The binder covered a leucine- and tryptophan-rich surface of a monoacylglycerol lipase from Pseudomonadota, formed by a helical stretch and the adjoining loop and strands. All structures were computed, and every reported effect rests on a predicted interface rather than a measurement.

Target sequence: MKAPAVSDSDKPVVSDSDKNVPQAREATLPNGVFYRHWPAVGEPRAVLLLAHGLGEHSGRYQAFAEYVCARGYALVAPDHVGHGRSPGHRAHIAGFSDFLGPLLQLRATIAGWYPGRPCFLVGHSLGGLIAARLLLQVQGQFAGAVLSAAALQVPEPPAPALLWLNRLLSRLWPTLGLLQLDASQVSRDRSVVSAYEADPLVHHGKVSARLVAEMFAAMAQVNQRCGELTLPLLLMHGESDVMTAPAGSSALCAEVASTDKTLHLYPGLYHEIFNEPEREQVLGDLCTWLQARC

Starting binder, 88 residues: MEEKIVNAKNLDELIEKSKDFIREYFGDEDLEVELVMFKEEFIDFDKDEGILKIPLLFRANGELFLVAAEYDLNDDDPDEATLRLFKA

Predicted complex (target, then binder):
């Protein structure tokens, strides 16, 4: 049975109290996956499809949306399965396709909402890994991609015994929480950290054994097959990121077949470069890159 | 899948009851069963369901076994655990 198309009635409406700031339209895909849609101010130049990171949700991208929407970009972002307002056991997936399927559905929906407009895939952290994995399948559906602090390598690889235990638990007890998230190092901006800690839609607990195993499998696939990527690619990474290794972004940039590839390494910045004190510079670099390709 | 309900008020009791469960599975009360992995950091408390999840890994008969122990903290009996046995 074919999934029903998302209708025009699902598009967001800007309220009078926020008429200079776009309000996200909140809706669900037929399978219950929640998403947000911020319209562009004025005629859209392009549409950004965003994959958020581990433990967070699309609502944390309001400031990002405000910046890009003011510059003519629409933003569409699901809450991943097991995250935010989407269904599933928290911080758990049954398989990596749980992340890819909703993005494919939203890409098709975007084509209906914004016919003829280029679409860029944007991924942060785990969302950067998800984006890279999706591009191995459907890079031709995107005008380019932006990978922010992508989870392509970890700074300190787990001990071999822990990796073995994780693979075992992924098979035998997949929902068991195994990896504790520690987000104290997401940004140097203490207000960002405080908001993260207070956010009831952020998962602060353990990540399931299955999700951890799927992440490492996806990292291996991307690292092995990244030479297949040929689309315009922007990689952005904070050099002081202790959650995902900047070396992963550097390695991907070196190994992709893309002729149009750009690497920005930001000295001193932590994991959430869009939420660092220097975020105006980071977002400016992003929009300069996008503008050149619209 | 093998399943058993036990009463265990602490970790030491849980480990011994888990070894007994493995001995029952093999039908050998004298079977040597060795705990090869447990760390407190692997205990998972699922706040939404109220379930405490404890993974215990044993060696018996040259093979590895996972005992997945669950305490339902909503249950009337706080010492009651459900054990599930998996061959690794």

Each step was compared with the template, the best design up to that point. Replaced residues always belong to the binder, and their contact partners to the target.

## Step 1: positions 64 and 68

L64->Q and A68->E replaced strand residues that lay against target W164 and W173, respectively. Our model suggests that the pair greatly hindered recognition of the target, and the starting design remained the template. No reliable pose emerged. Polar groups probably made poor substitutes for hydrocarbon against the tryptophan rings.

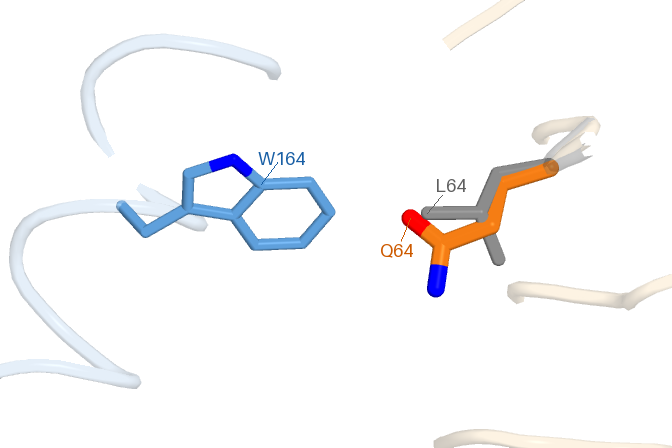
L64->Q overlaid on the template pose near W164, with the old side chain gray, the new one orange and target residues blue. Here and below, any dashes link polar atoms that lie close in one sampled model; the discussion ignores those that don't recur across predictions.

## Step 2: positions 42, 53 and 86

F42->H, K53->D and F86->H were combined. F42 had contacted L162, L165 and L178, K53 had lain along W173 and L176, and F86 had met L172. With the template as the baseline, predicted affinity fell sharply, and the variant was discarded. Its placement was uncertain. Histidine is more polar than phenylalanine, and aspartate lacks lysine's long hydrocarbon stem, so all three may have weakened nonpolar packing.

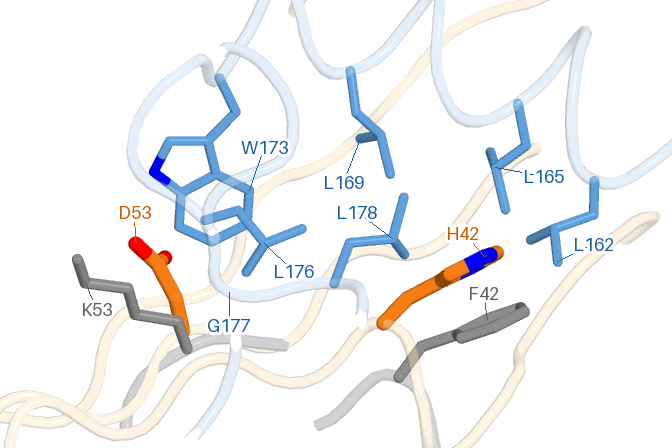
F42->H and K53->D overlaid on the template pose, with target L162, L165, W173, L176 and L178.

## Step 3: positions 41, 66 and 70

E41->Q, L66->Q and E70->G altered a loop residue whose backbone hydrogen-bonded to K206, a leucine touching L169, L172 and W173, and a glutamate resting on W173. All told, the variant was predicted to bind far more weakly and was dropped. The model could not place it confidently. An amide among leucines and the loss of a side chain beside W173 were both plausible causes.

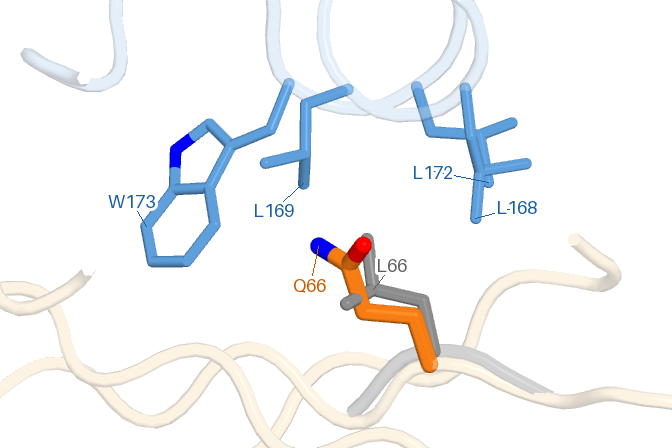
L66->Q overlaid on the template pose, with target L168, L169, L172 and W173.

## Step 4: positions 44 and 88

D44->Y was paired with A88->N. D44 had contacted L176 and G177, hydrogen-bonding to the G177 backbone, while the terminal A88 had touched L168. Modelling suggests that recognition suffered badly, so the template stood. No dependable complex was obtained. Tyrosine may have been too large to preserve the backbone hydrogen bond.

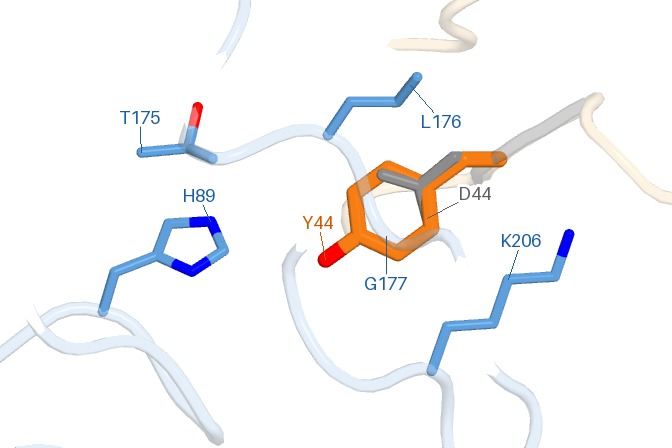
D44->Y overlaid on the template pose, with target H89, T175, L176, G177 and K206.

## Step 5: positions 44, 66 and 68

D44->K changed the partner of G177, while L66->Y and A68->L enlarged residues facing L169, L172 and W173 (L66) or W173 alone (A68). Relative to the template, computed affinity was much lower, and none was kept. The pose was unresolved. Lysine cannot accept a hydrogen bond as aspartate does, and the added bulk may have crowded W173.

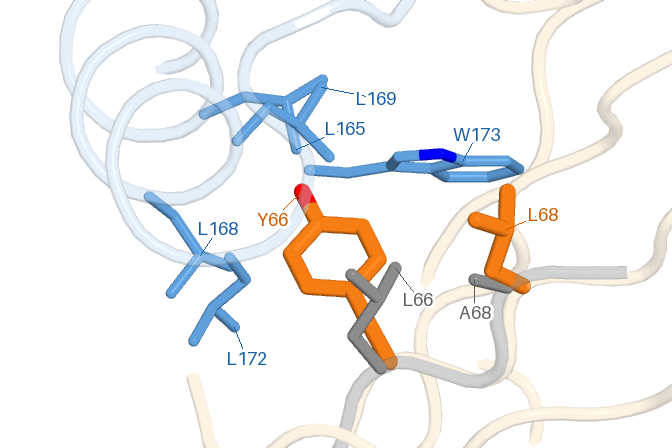
L66->Y and A68->L overlaid on the template pose, with target L165, L168, L169, L172 and W173.

## Step 6: positions 55 and 88

P55->V and A88->I placed branched side chains where proline had met W173 and L176, and alanine had met L168. Overall, the variant was expected to bind much more weakly and was set aside. Its contacts could not be trusted. Both replacements were nonpolar, which suggested that shape mattered, perhaps the fit of proline's ring against tryptophan.

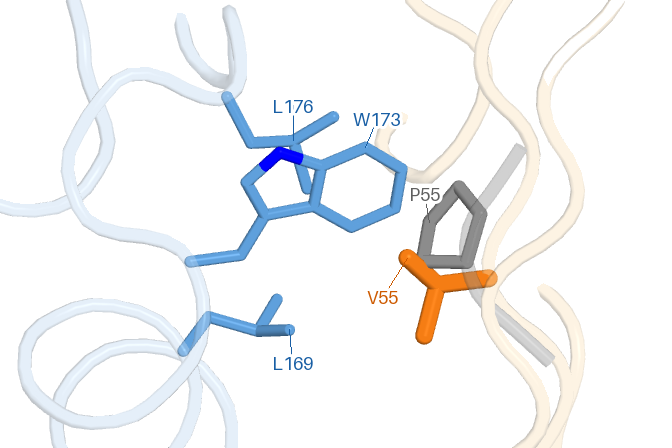
P55->V with target L169, W173 and L176.

## Step 7: positions 53 and 88

K53->D and A88->P replaced residues contacting W173 and L176, and L168, respectively. Our model suggests that together they severely impaired recognition, leaving the template unchanged. No convincing pose was found. Aspartate probably covered the nonpolar patch less well, although proline's backbone constraint could also have contributed.

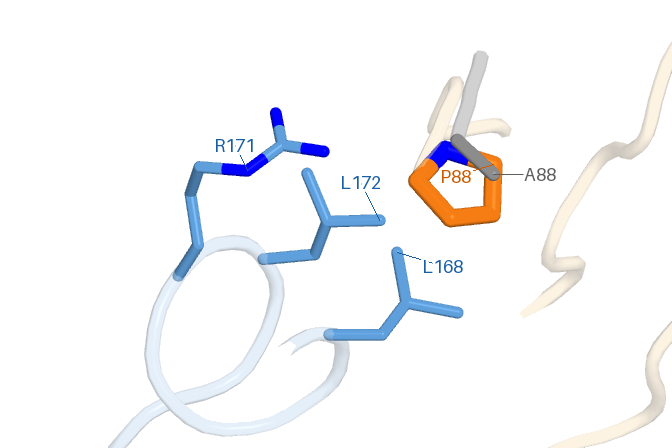
A88->P overlaid on the template pose, with target L168, R171 and L172.

## Step 8: positions 42, 53 and 86

F42->V, K53->S and F86->V shortened the side chains facing the L162/L165/L178 cluster, W173 and L176, and L172, respectively. Against the template baseline, predicted affinity dropped steeply, and the set was rejected. The binding arrangement was unclear. Valine stayed hydrophobic but, like serine, may have lacked the necessary reach.

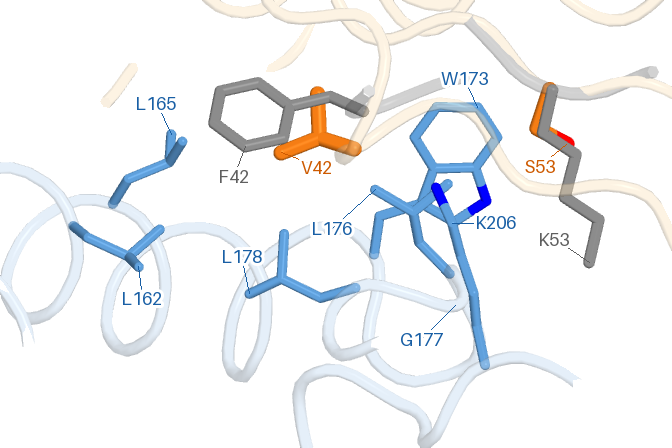
F42->V and K53->S overlaid on the template pose, with target L162, L165, W173, L176 and L178.

## Step 9: positions 17, 39 and 41

K17->A, K39->N and E41->D were introduced together. Neither lysine, one helical and one in a loop, had contacted the target consistently; E41 had bonded to K206 through its backbone. All told, the variant was predicted to bind more strongly and became the template. D41 kept the backbone bond, while A17 and N39 made no steady contact. The contacts therefore did not explain the gain, and no single replacement could be credited.

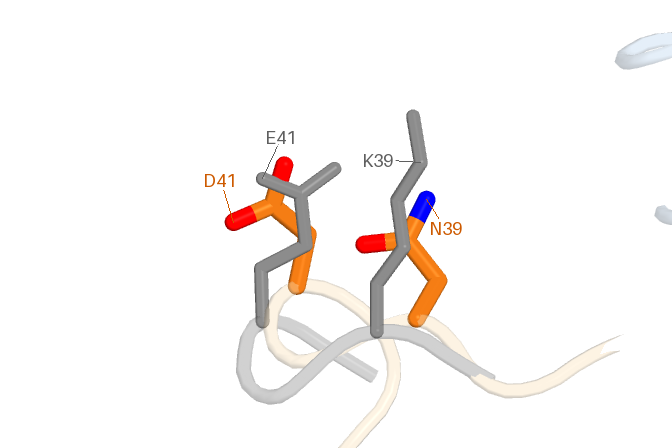
E41->D and K39->N, with no target residue close enough to be drawn.

## Step 10: positions 37, 57 and 84

M37->L, L57->Q and R84->I changed strand residues that touched L165, touched W164 and grazed W173, respectively. The model suggests that recognition was strongly hindered, so the step 9 template was retained. No pose was credible. Glutamine may have suited W164 poorly, and leucine may have fitted L165 less well than flexible methionine.

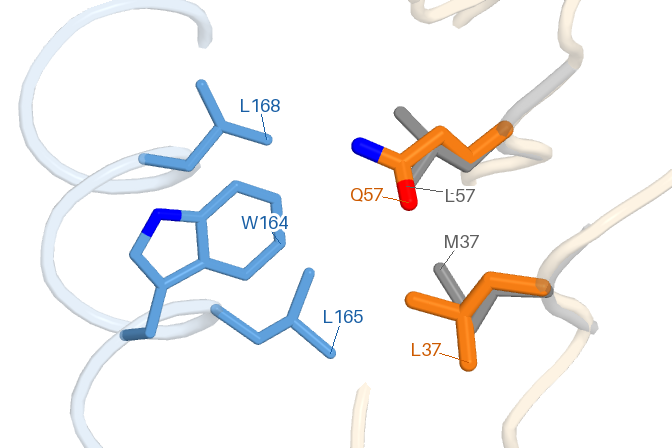
L57->Q and M37->L overlaid on the template pose, with target W164, L165 and L168.

## Step 11: positions 53, 57 and 84

K53->R, L57->D and R84->W replaced the lysine on W173 and L176, the leucine on W164 and the arginine brushing W173. Compared with the template, modelled affinity was far lower, and the variant was abandoned. The interface could not be assigned. Arginine preserved charge and a long stem, so the carboxylate beside W164 seemed the likelier culprit, though it was not isolated.

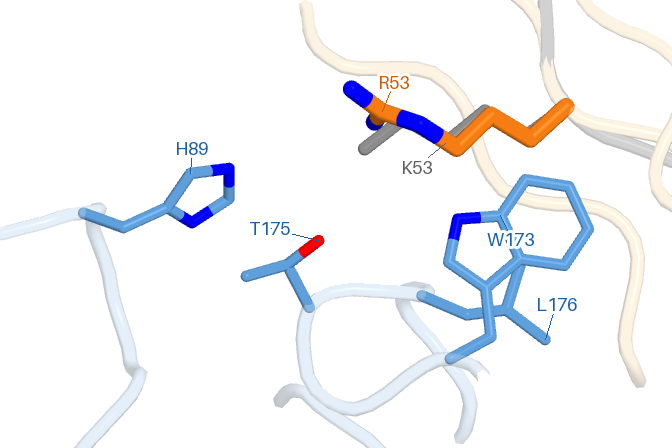
K53->R overlaid on the template pose, with target H89, W173, T175 and L176.

## Step 12: positions 42, 53 and 86

F42->W, K53->T and F86->M revisited the residues covering the leucine cluster, W173 and L176, and L172. On the whole, this variant was predicted to bind far more weakly and was not pursued. Its orientation was doubtful. Together with steps 2 and 8, this hinted that phenylalanine's particular size suited these sites, but K53 had changed every time too.

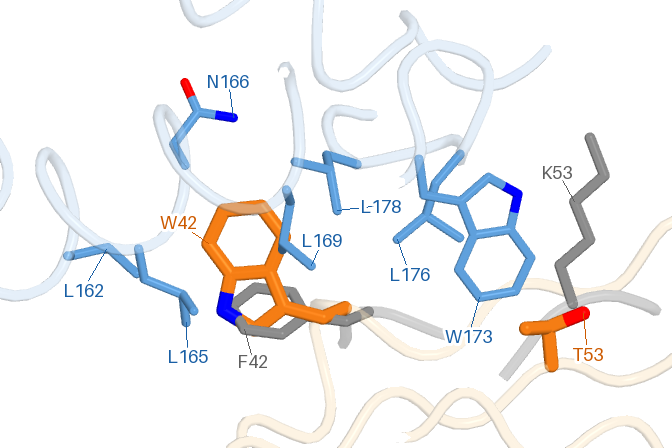
F42->W and K53->T with target L162, L165, L169, W173, L176 and L178.

## Step 13: positions 37, 44 and 55

M37->V, D44->Y and P55->G altered the contacts with L165, with L176 and G177, and with W173 and L176, respectively. Our model suggests a large loss of recognition, and the template was kept. No secure pose resulted. Valine and glycine offered less packing surface, and tyrosine again may have broken the bond to G177.

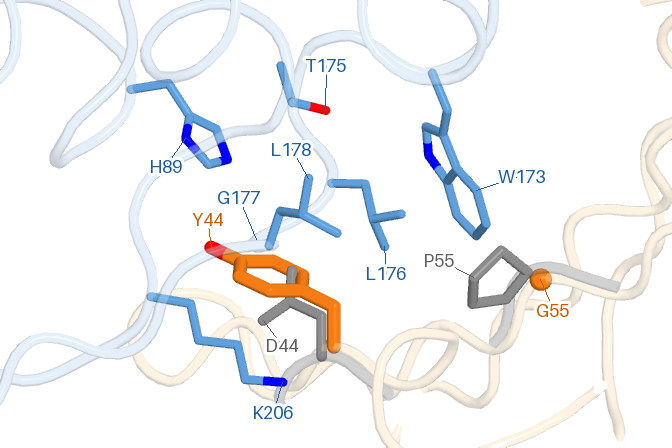
D44->Y and P55->G overlaid on the template pose, with target W173, L176, G177 and L178.

## Step 14: positions 66 and 68

L66->I and A68->I replaced residues that, in this template, faced L169 and L172, and W173, respectively. From the template baseline, predicted affinity declined greatly, and neither was adopted. The model settled on no reliable pose. Isoleucine generally suits strands, so altered branching at 66 or excess bulk at 68 was the likelier problem.

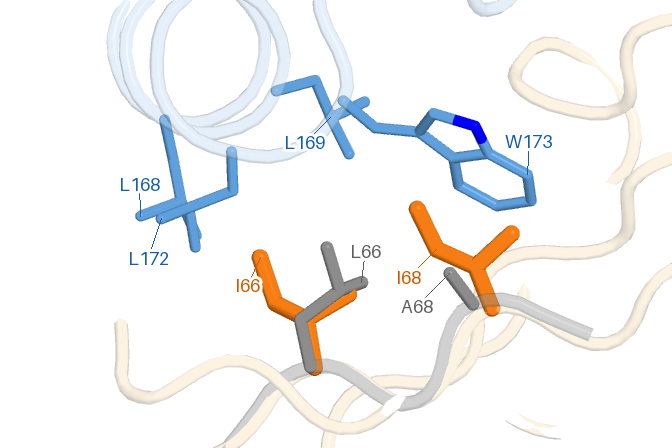
L66->I and A68->I overlaid on the template pose, with target L168, L169, L172 and W173.

## Step 15: positions 54 and 83

I54->M and L83->V changed strand residues, the first only grazing W173 and the second lacking steady target contact. All told, the variant was predicted to bind more strongly and became the template. M54 still only grazed W173, and V83 made no consistent contact. The contacts offered no explanation, though a shift in the binder's own packing was possible.

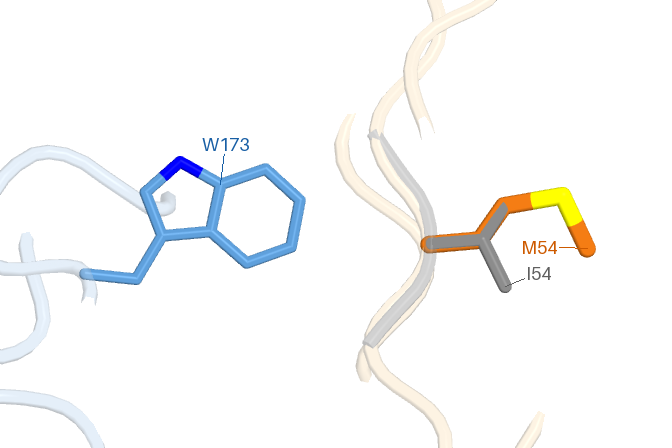
I54->M with target W173.

## The resulting design

The best design carried K17->A, K39->N, E41->D, I54->M and L83->V. Its interface was modelled with confidence, and its predicted binding was far better than that of the starting design.

Final binder: MEEKIVNAKNLDELIEASKDFIREYFGDEDLEVELVMFNEDFIDFDKDEGILKMPLLFRANGELFLVAAEYDLNDDDPDEATVRLFKA

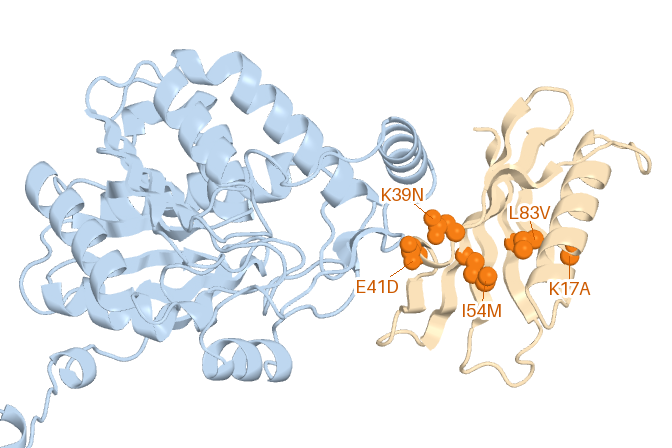
The final complex, with the target pale blue, the binder pale orange and side chains differing from the start as orange spheres.

The predictions favored closely fitted nonpolar cover for the target's leucines and tryptophans. On the binder, this meant aromatic F42 against L162, L165 and L178, flexible M37 against L165, leucines 57 and 64 against W164, L66 and F86 around L172, and small A88 beside L168. Target W173 was covered by compact P55 and A68 and by the longer K53 and E70. Polar anchoring came from the short acceptor D44, bonded to the G177 backbone, and from the binder backbone at 41 and 43, bonded to K206.

Because replacements always came in groups, individual requirements remained inferences. The predictions argued against adding polar groups at the hydrophobic contacts, shortening F42 or K53, enlarging A68 or D44, and assuming that hydrophobic side chains were interchangeable. They favored leaving this face intact and varying positions whose side chains made little or no target contact.